# Side-chain substitutions in a minibinder against BLOC-1 subunit 7

Target sequence, from *Spizellomyces* biogenesis of lysosome-related organelles complex 1 (BLOC-1) subunit 7: MSSPSTTPPVLLTPTLLPLLTHLDIQTLALRTTQSELYTEIEHLSAELQLLHATTTPPIDPQTLAASQNRLALLKKRITNMQGVLKGISDRVGRCENMLAGQTPR

Starting sequence of the 80-residue binder: SEDLIERIQEKIDEYEDKISEIEDQIEKLLGKVEKLEKLVDGNDELKRKVKKLKRDVKINAKDNKRNAKAVDKLEKIVSS

Modelled complex:
Amino acid sequence: MSSPSTTPPVLLTPTLLPLLTHLDIQTLALRTTQSELYTEIEHLSAELQLLHATTTPPIDPQTLAASQNRLALLKKRITNMQGVLKGISDRVGRCENMLAGQTPR
Amino acid sequence: SEDLIERIQEKIDEYEDKISEIEDQIEKLLGKVEKLEKLVDGNDELKRKVKKLKRDVKINAKDNKRNAKAVDKLEKIVSS
């Protein structure tokens, strides 16, 4: 009586589990970096709003224009990233649908 | 006022660095998702993990939109 090797129908599972674990770590790391950025931006905004409420310092319009231009460019980069993240979400959704809707052959 | 302007510029430098880090993290996600697409096969545990990944990417997109709004708000404060 031999114990023949079974079909290895789960060979993809040992490959996919580490990949999905890495993706969990990467999405968490991304969320952490996004939260740090958000917190720093909101802190500066609150500080500037408080200064406006307590003082009216003279500000060089050309210097403010430089900062405004840099912030506009950062906003554009973030907007580009929004499209990429939506694309990733849609692609992962298609993978989910394949897993949920496919019958094994 | 020079101190204030210099501090705003320093913070913008920090934001640029964070945004570059976020761009790099997104590129890594793209590469891993491409690998996932090539390897997808039916499995209940994998299905649960892929569903969580979908939710997590949606959260990343929501947090990204929150950062865009935060930058927009700061830009308006700087220009007022």

The binder's two helices lay along an extended, largely helical site, in which the target's leucines and isoleucines were interspersed with charged residues such as Asp24, Glu40, Arg70 and Arg77. All structures and binding outcomes here were computed, and none was measured experimentally. Each mutant was made from the best binder so far, termed the baseline, and compared with it.

## 1. Ser80Arg

Ser80Arg tied with the baseline in predicted binding. Serine and arginine alike only grazed the target's His52, so the longer, charged side chain found no new partner at the binder's C-terminus. The starting design remained the baseline.

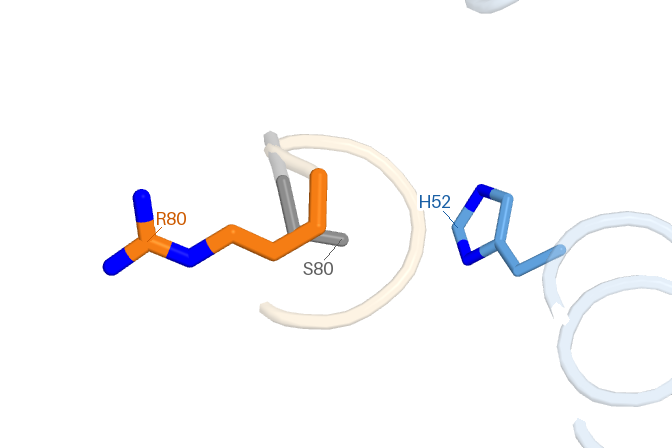
Ser80Arg beside target His52, with the old side chain in gray, the new in orange and target residues in blue. Each close-up shows one of several predicted models, with close polar atoms joined by dashes; a bond that most other predictions lack is treated as absent in the text.

## 2. Glu23Arg

The Glu23Arg mutant was predicted to bind far more tightly and became the baseline. Glutamate had formed a salt bridge with the target's Arg77 and packed against Met81, whereas arginine merely brushed Met81. These local losses did not explain the gain. The pose shifted, however, bringing binder Ile8 onto target Leu44, binder Leu29 onto target Ile88, and binder Tyr15 into a hydrogen bond with the target's Glu40 side chain.

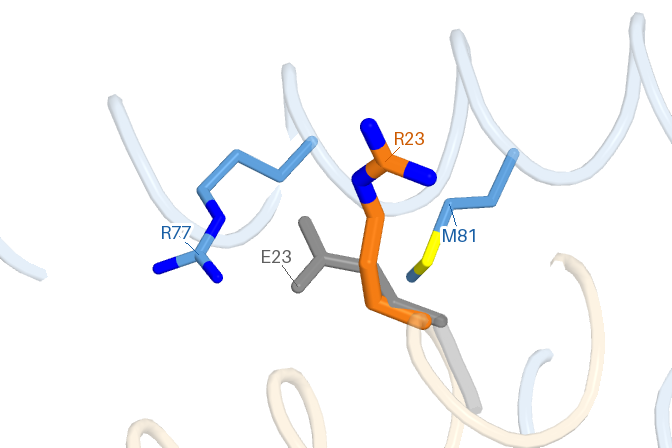
Glu23Arg with target Arg77 and Met81.

## 3. Lys47Arg

Lys47Arg was expected to lose affinity and was discarded. Lysine had hydrogen-bonded to the backbone of target Gly101; arginine, in a shifted pose, rested on Leu99 and Ala100 instead. The charge was conserved, so the bulkier end group may have fitted less well.

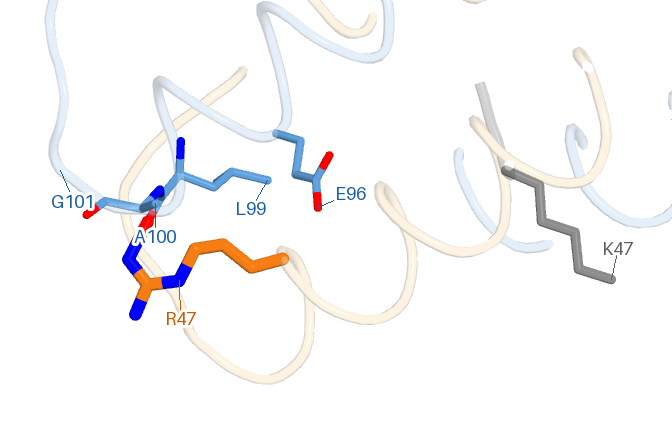
Lys47Arg near target Leu99, Ala100 and Gly101, with the old binder superposed on the new pose.

## 4. Lys58Asp

Between Lys58Asp and the baseline, the predicted advantage went to the baseline. Lysine had made no persistent target contact, and aspartate gained a hydrogen bond to target Ser89. That bond apparently did not offset the charge reversal or the accompanying shift, which separated binder Ile8 from target Leu44.

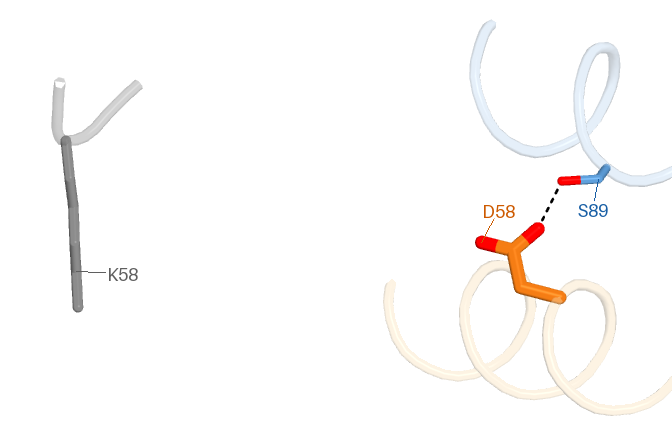
Lys58Asp and target Ser89, with the old binder superposed on the new pose.

## 5. Ile8Val

The Ile8Val complex was modelled as about as tight as the baseline, which was retained. Valine, one carbon smaller, packed against target Leu44 and Leu48 as isoleucine had, suggesting that either branched hydrophobic side chain could cover this patch.

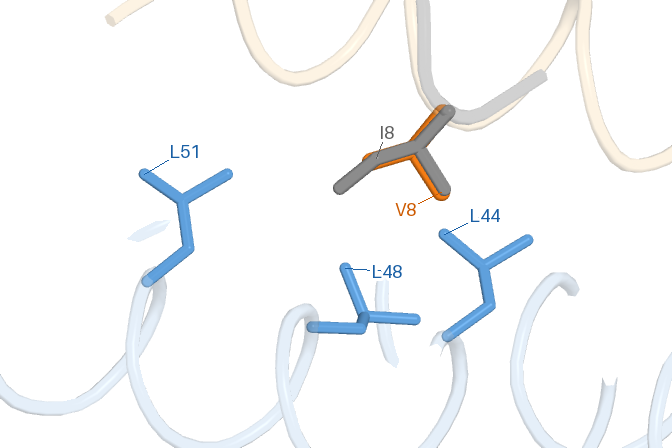
Ile8Val with target Leu44, Leu48 and Leu51.

## 6. Glu16Met

Glu16Met lost much of its predicted affinity and was set aside. Glutamate had paired with target Arg70 while lying against Leu74. Methionine packed on Arg70, Leu73 and Leu74 in a shifted pose but could form no salt bridge. The added nonpolar contact was probably a poor substitute for the charge pair.

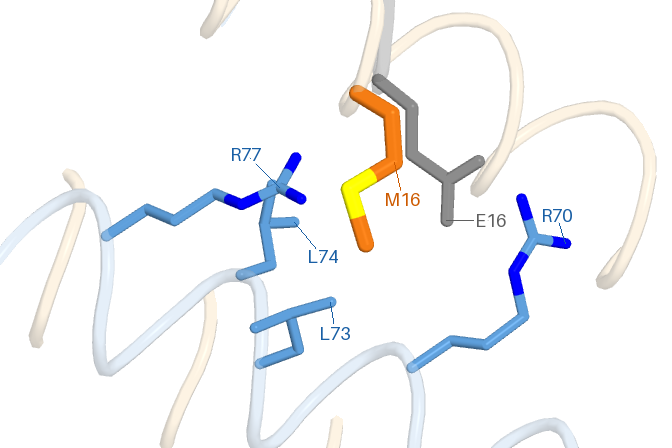
Glu16Met among target Arg70, Leu73, Leu74 and Arg77.

## 7. Tyr15Leu

For Tyr15Leu, the prediction favored the baseline by a wide margin. Tyrosine had spanned target Leu37, Glu40, Ile41 and Leu44 and hydrogen-bonded to Glu40. Leucine lost both that bond and the Leu44 contact, and the pose moved. The ring's reach and its hydroxyl may both have mattered.

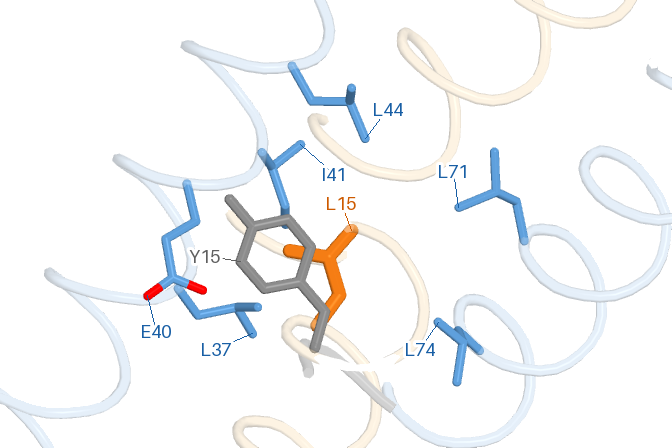
Tyr15Leu with target Leu37, Glu40, Ile41 and Leu44.

## 8. Glu16Asp

The Glu16Asp mutant was predicted to bind about as tightly as the baseline and was not adopted. Aspartate preserved the salt bridge to target Arg70 and the contact with Leu74, and added a bridge to Arg77. Taken with Glu16Met, this suggested that negative charge mattered more here than length.

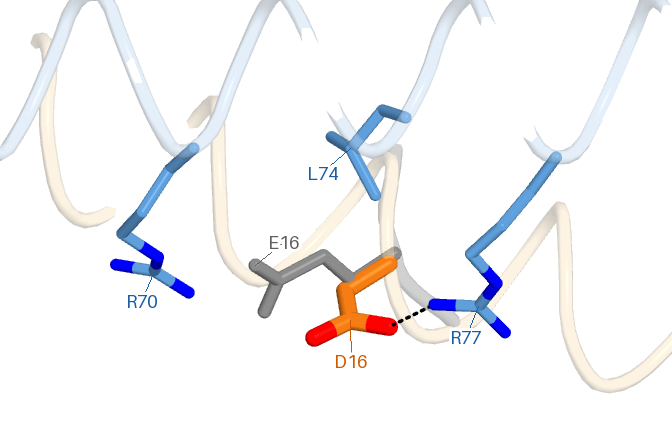
Glu16Asp with target Arg70, Leu74 and Arg77.

## 9. Ser20Glu

Ser20Glu suffered a large fall in predicted affinity and was dropped. Serine had made only marginal contact with target Arg77, and glutamate formed a salt bridge with it, which alone would not explain a loss. The larger side chain may have been hard to accommodate, since the pose shifted and binder Leu30 left target Val84.

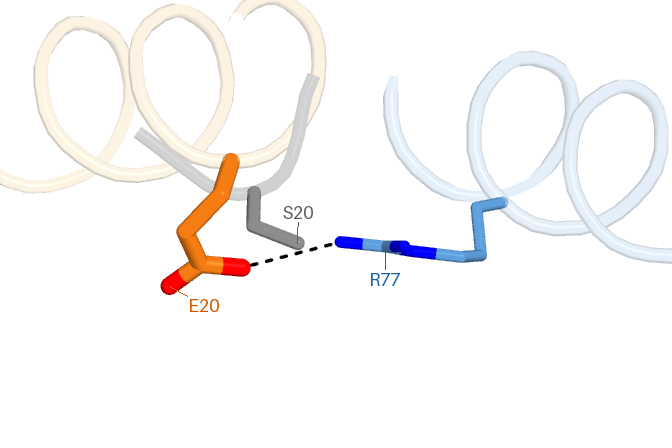
Ser20Glu facing target Arg77.

## 10. Leu53Tyr

Against Leu53Tyr, the baseline held a large predicted advantage. Leucine had lacked a stable target contact. Tyrosine packed on target Leu20, Leu23 and Asp24 and hydrogen-bonded to Asp24 and the Leu20 backbone. The pose shifted and contacts were lost elsewhere, so the ring may have made room for itself at the expense of the wider fit.

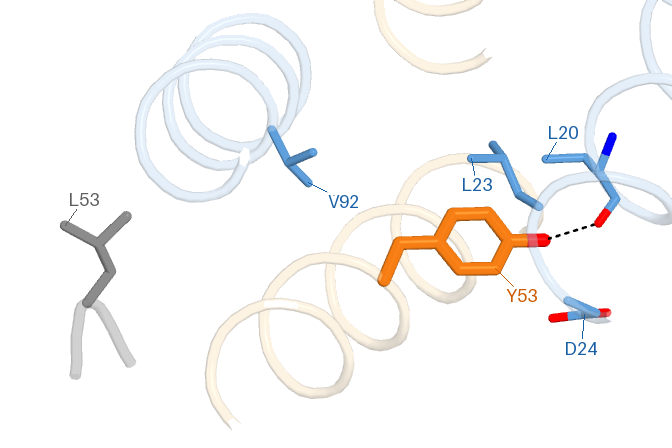
Leu53Tyr near target Leu20, Leu23 and Asp24, with the old binder superposed on the new pose.

## 11. Val33Leu

The Val33Leu complex was computed to be much weaker and was not pursued. Valine had touched target Leu23 and Arg91; leucine kept Arg91 but exchanged Leu23 for Ile88. In the altered pose, binder Leu29 lost its own contact with target Ile88, which suggested crowding by the longer side chain.

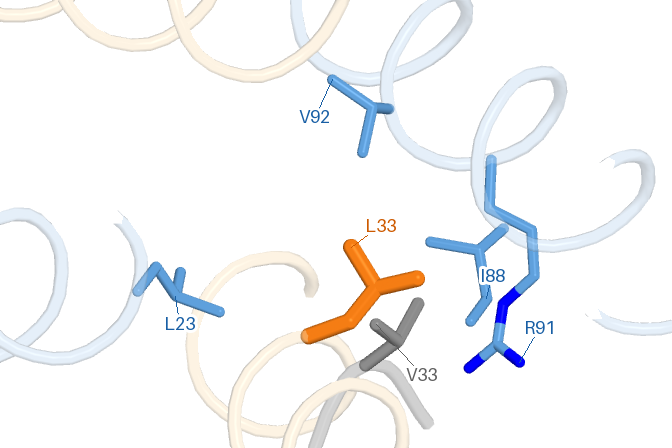
Val33Leu among target Leu23, Ile88, Arg91 and Val92.

## 12. Lys47Tyr

Lys47Tyr was expected to lose a great deal of affinity and was likewise discarded. The hydrogen bond to the target's Gly101 backbone gave way to packing on Glu96, Leu99 and Ala100, and the pose changed. Both replacements of Lys47 had bulky, flat end groups, which may have suited this spot less than a slender lysine.

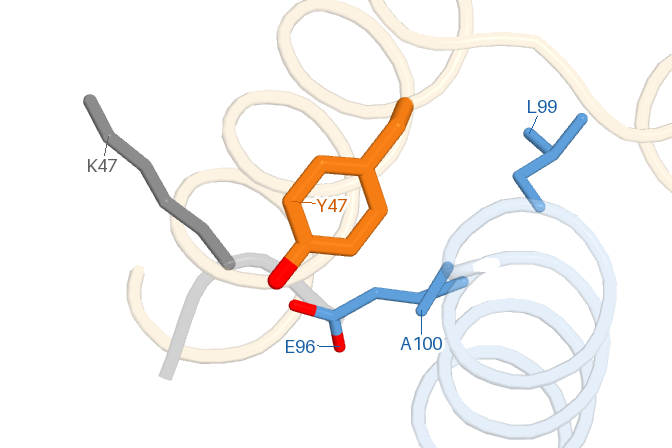
Lys47Tyr near target Glu96, Leu99 and Ala100, with the old binder superposed on the new pose.

## 13. Leu4Gln

Leu4Gln drew level with the baseline in predicted binding, without replacing it. Glutamine lay against target Leu51 just as leucine had. Near the end of the binder's first helix, this contact did not appear to require a fully nonpolar side chain.

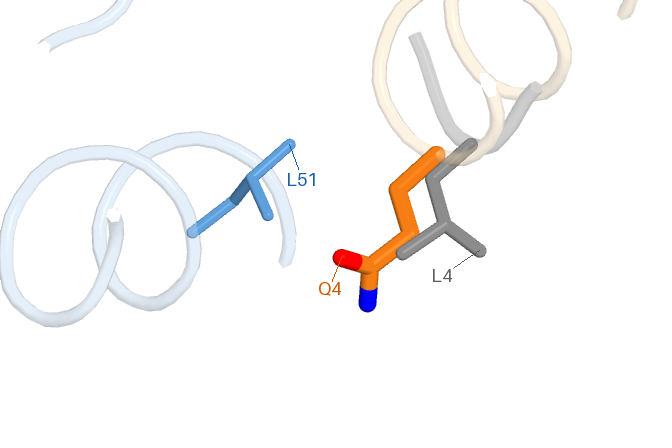
Leu4Gln against target Leu51.

## 14. Ile8Asp

The Ile8Asp mutant was predicted to bind far less tightly and was rejected. No reliable pose emerged, so its contacts could not be described. Isoleucine and valine had both covered target Leu44 and Leu48, and placing a carboxylate against these leucines would probably cost hydration without supplying a compensating partner.

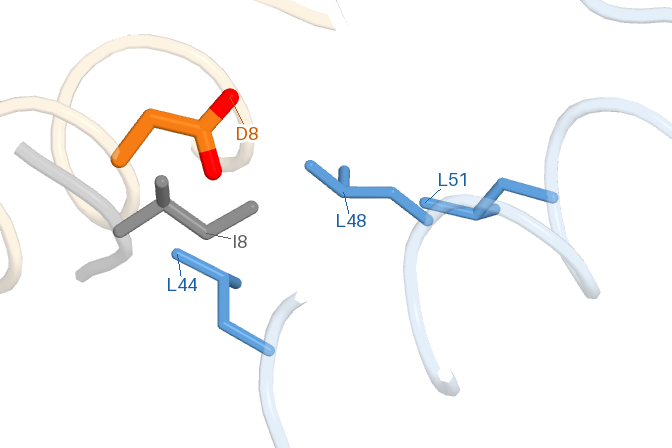
Ile8Asp with target Leu44, Leu48 and Leu51.

## 15. Leu29Ala

Leu29Ala lowered predicted affinity sharply, leaving the baseline unchanged. Leucine had packed against target Gln26 and Ile88, whereas alanine made only a backbone hydrogen bond to Gln26, in a shifted pose. Truncation probably removed the bulk needed to bridge these distant parts of the target chain.

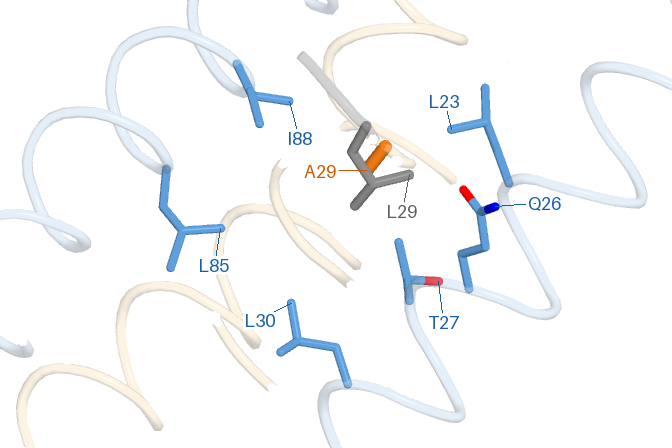
Leu29Ala among target Gln26, Thr27, Leu30 and Ile88.

## 16. Lys49Arg

Lys49Arg had the predicted advantage over the baseline and replaced it. Lysine had held no lasting target contact; arginine packed on target Leu20 and formed a salt bridge with Asp24, plausibly through the reach of its guanidinium group. The pose shifted, and binder Ile8 again left target Leu44. Several weaker mutants had shared that loss, so it was not by itself a sign of poor predicted binding.

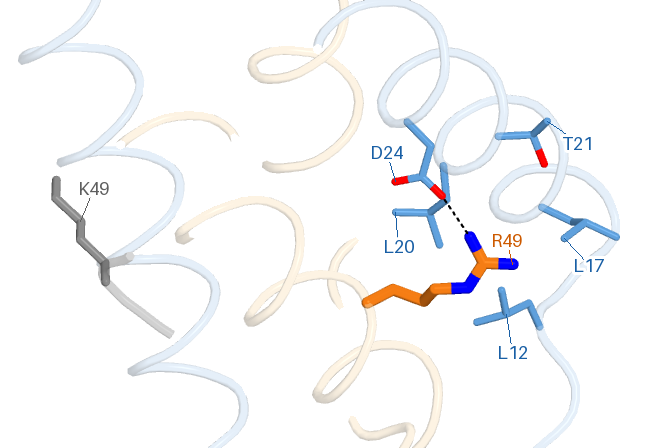
Lys49Arg near target Leu20 and Asp24, with the old binder superposed on the new pose.

## 17. Ala68Tyr

The Ala68Tyr mutant was predicted to bind more tightly and was carried forward. Alanine had touched only target Ile78, while tyrosine also lay against Lys75, whose long aliphatic stem suits an aromatic ring. Binder Glu75 additionally gained a salt bridge with target Lys75. The pose held, suggesting that the ring filled available space.

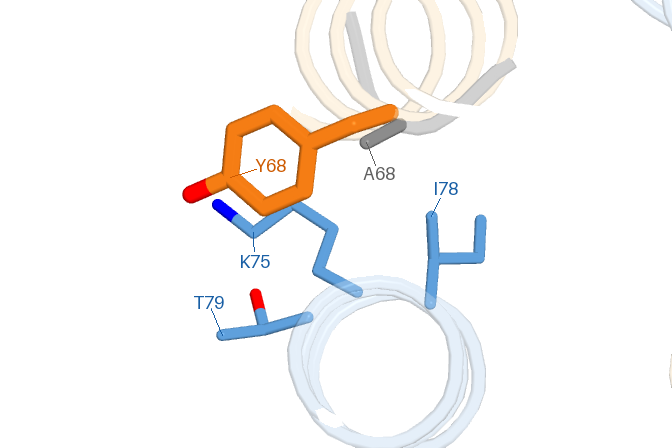
Ala68Tyr with target Lys75, Ile78 and Thr79.

## The final design

The best design, Glu23Arg/Lys49Arg/Ala68Tyr, had a confidently modelled interface and was predicted to bind far more tightly than the starting binder.

Final sequence: SEDLIERIQEKIDEYEDKISEIRDQIEKLLGKVEKLEKLVDGNDELKRRVKKLKRDVKINAKDNKRNYKAVDKLEKIVSS

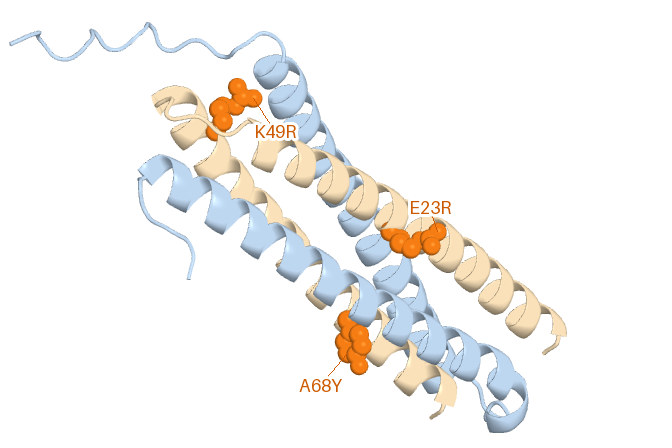
The final complex, with the target in pale blue, the binder in pale orange and the substituted side chains as orange spheres.

## What the predictions favor

On the binder's first helix, the predictions favored isoleucine or valine at position 8, near target Leu48, and tyrosine at 15, across target Leu37, Glu40, Ile41 and Leu44. They also favored an acid at 16 facing target Arg70, leucine at 29 against target Ile88, and a compact valine at 33. Arginine at 23 gave the largest predicted gain, though its own contacts did not show why. On the second helix, the preferences were lysine at 47, arginine at 49 beside target Asp24, and tyrosine at 68 over target Lys75 and Ile78. Binder positions 4 and 80 tolerated the substitutions tried.

The predictions argued against an acid at binder positions 8, 20 or 58, loss of the charge at 16, smaller side chains at 15 or 29, and the bulkier ones tried at 33, 47 and 53. New salt bridges or hydrogen bonds were no guarantee of tighter predicted binding, and acids directed at target Arg77 brought no predicted benefit.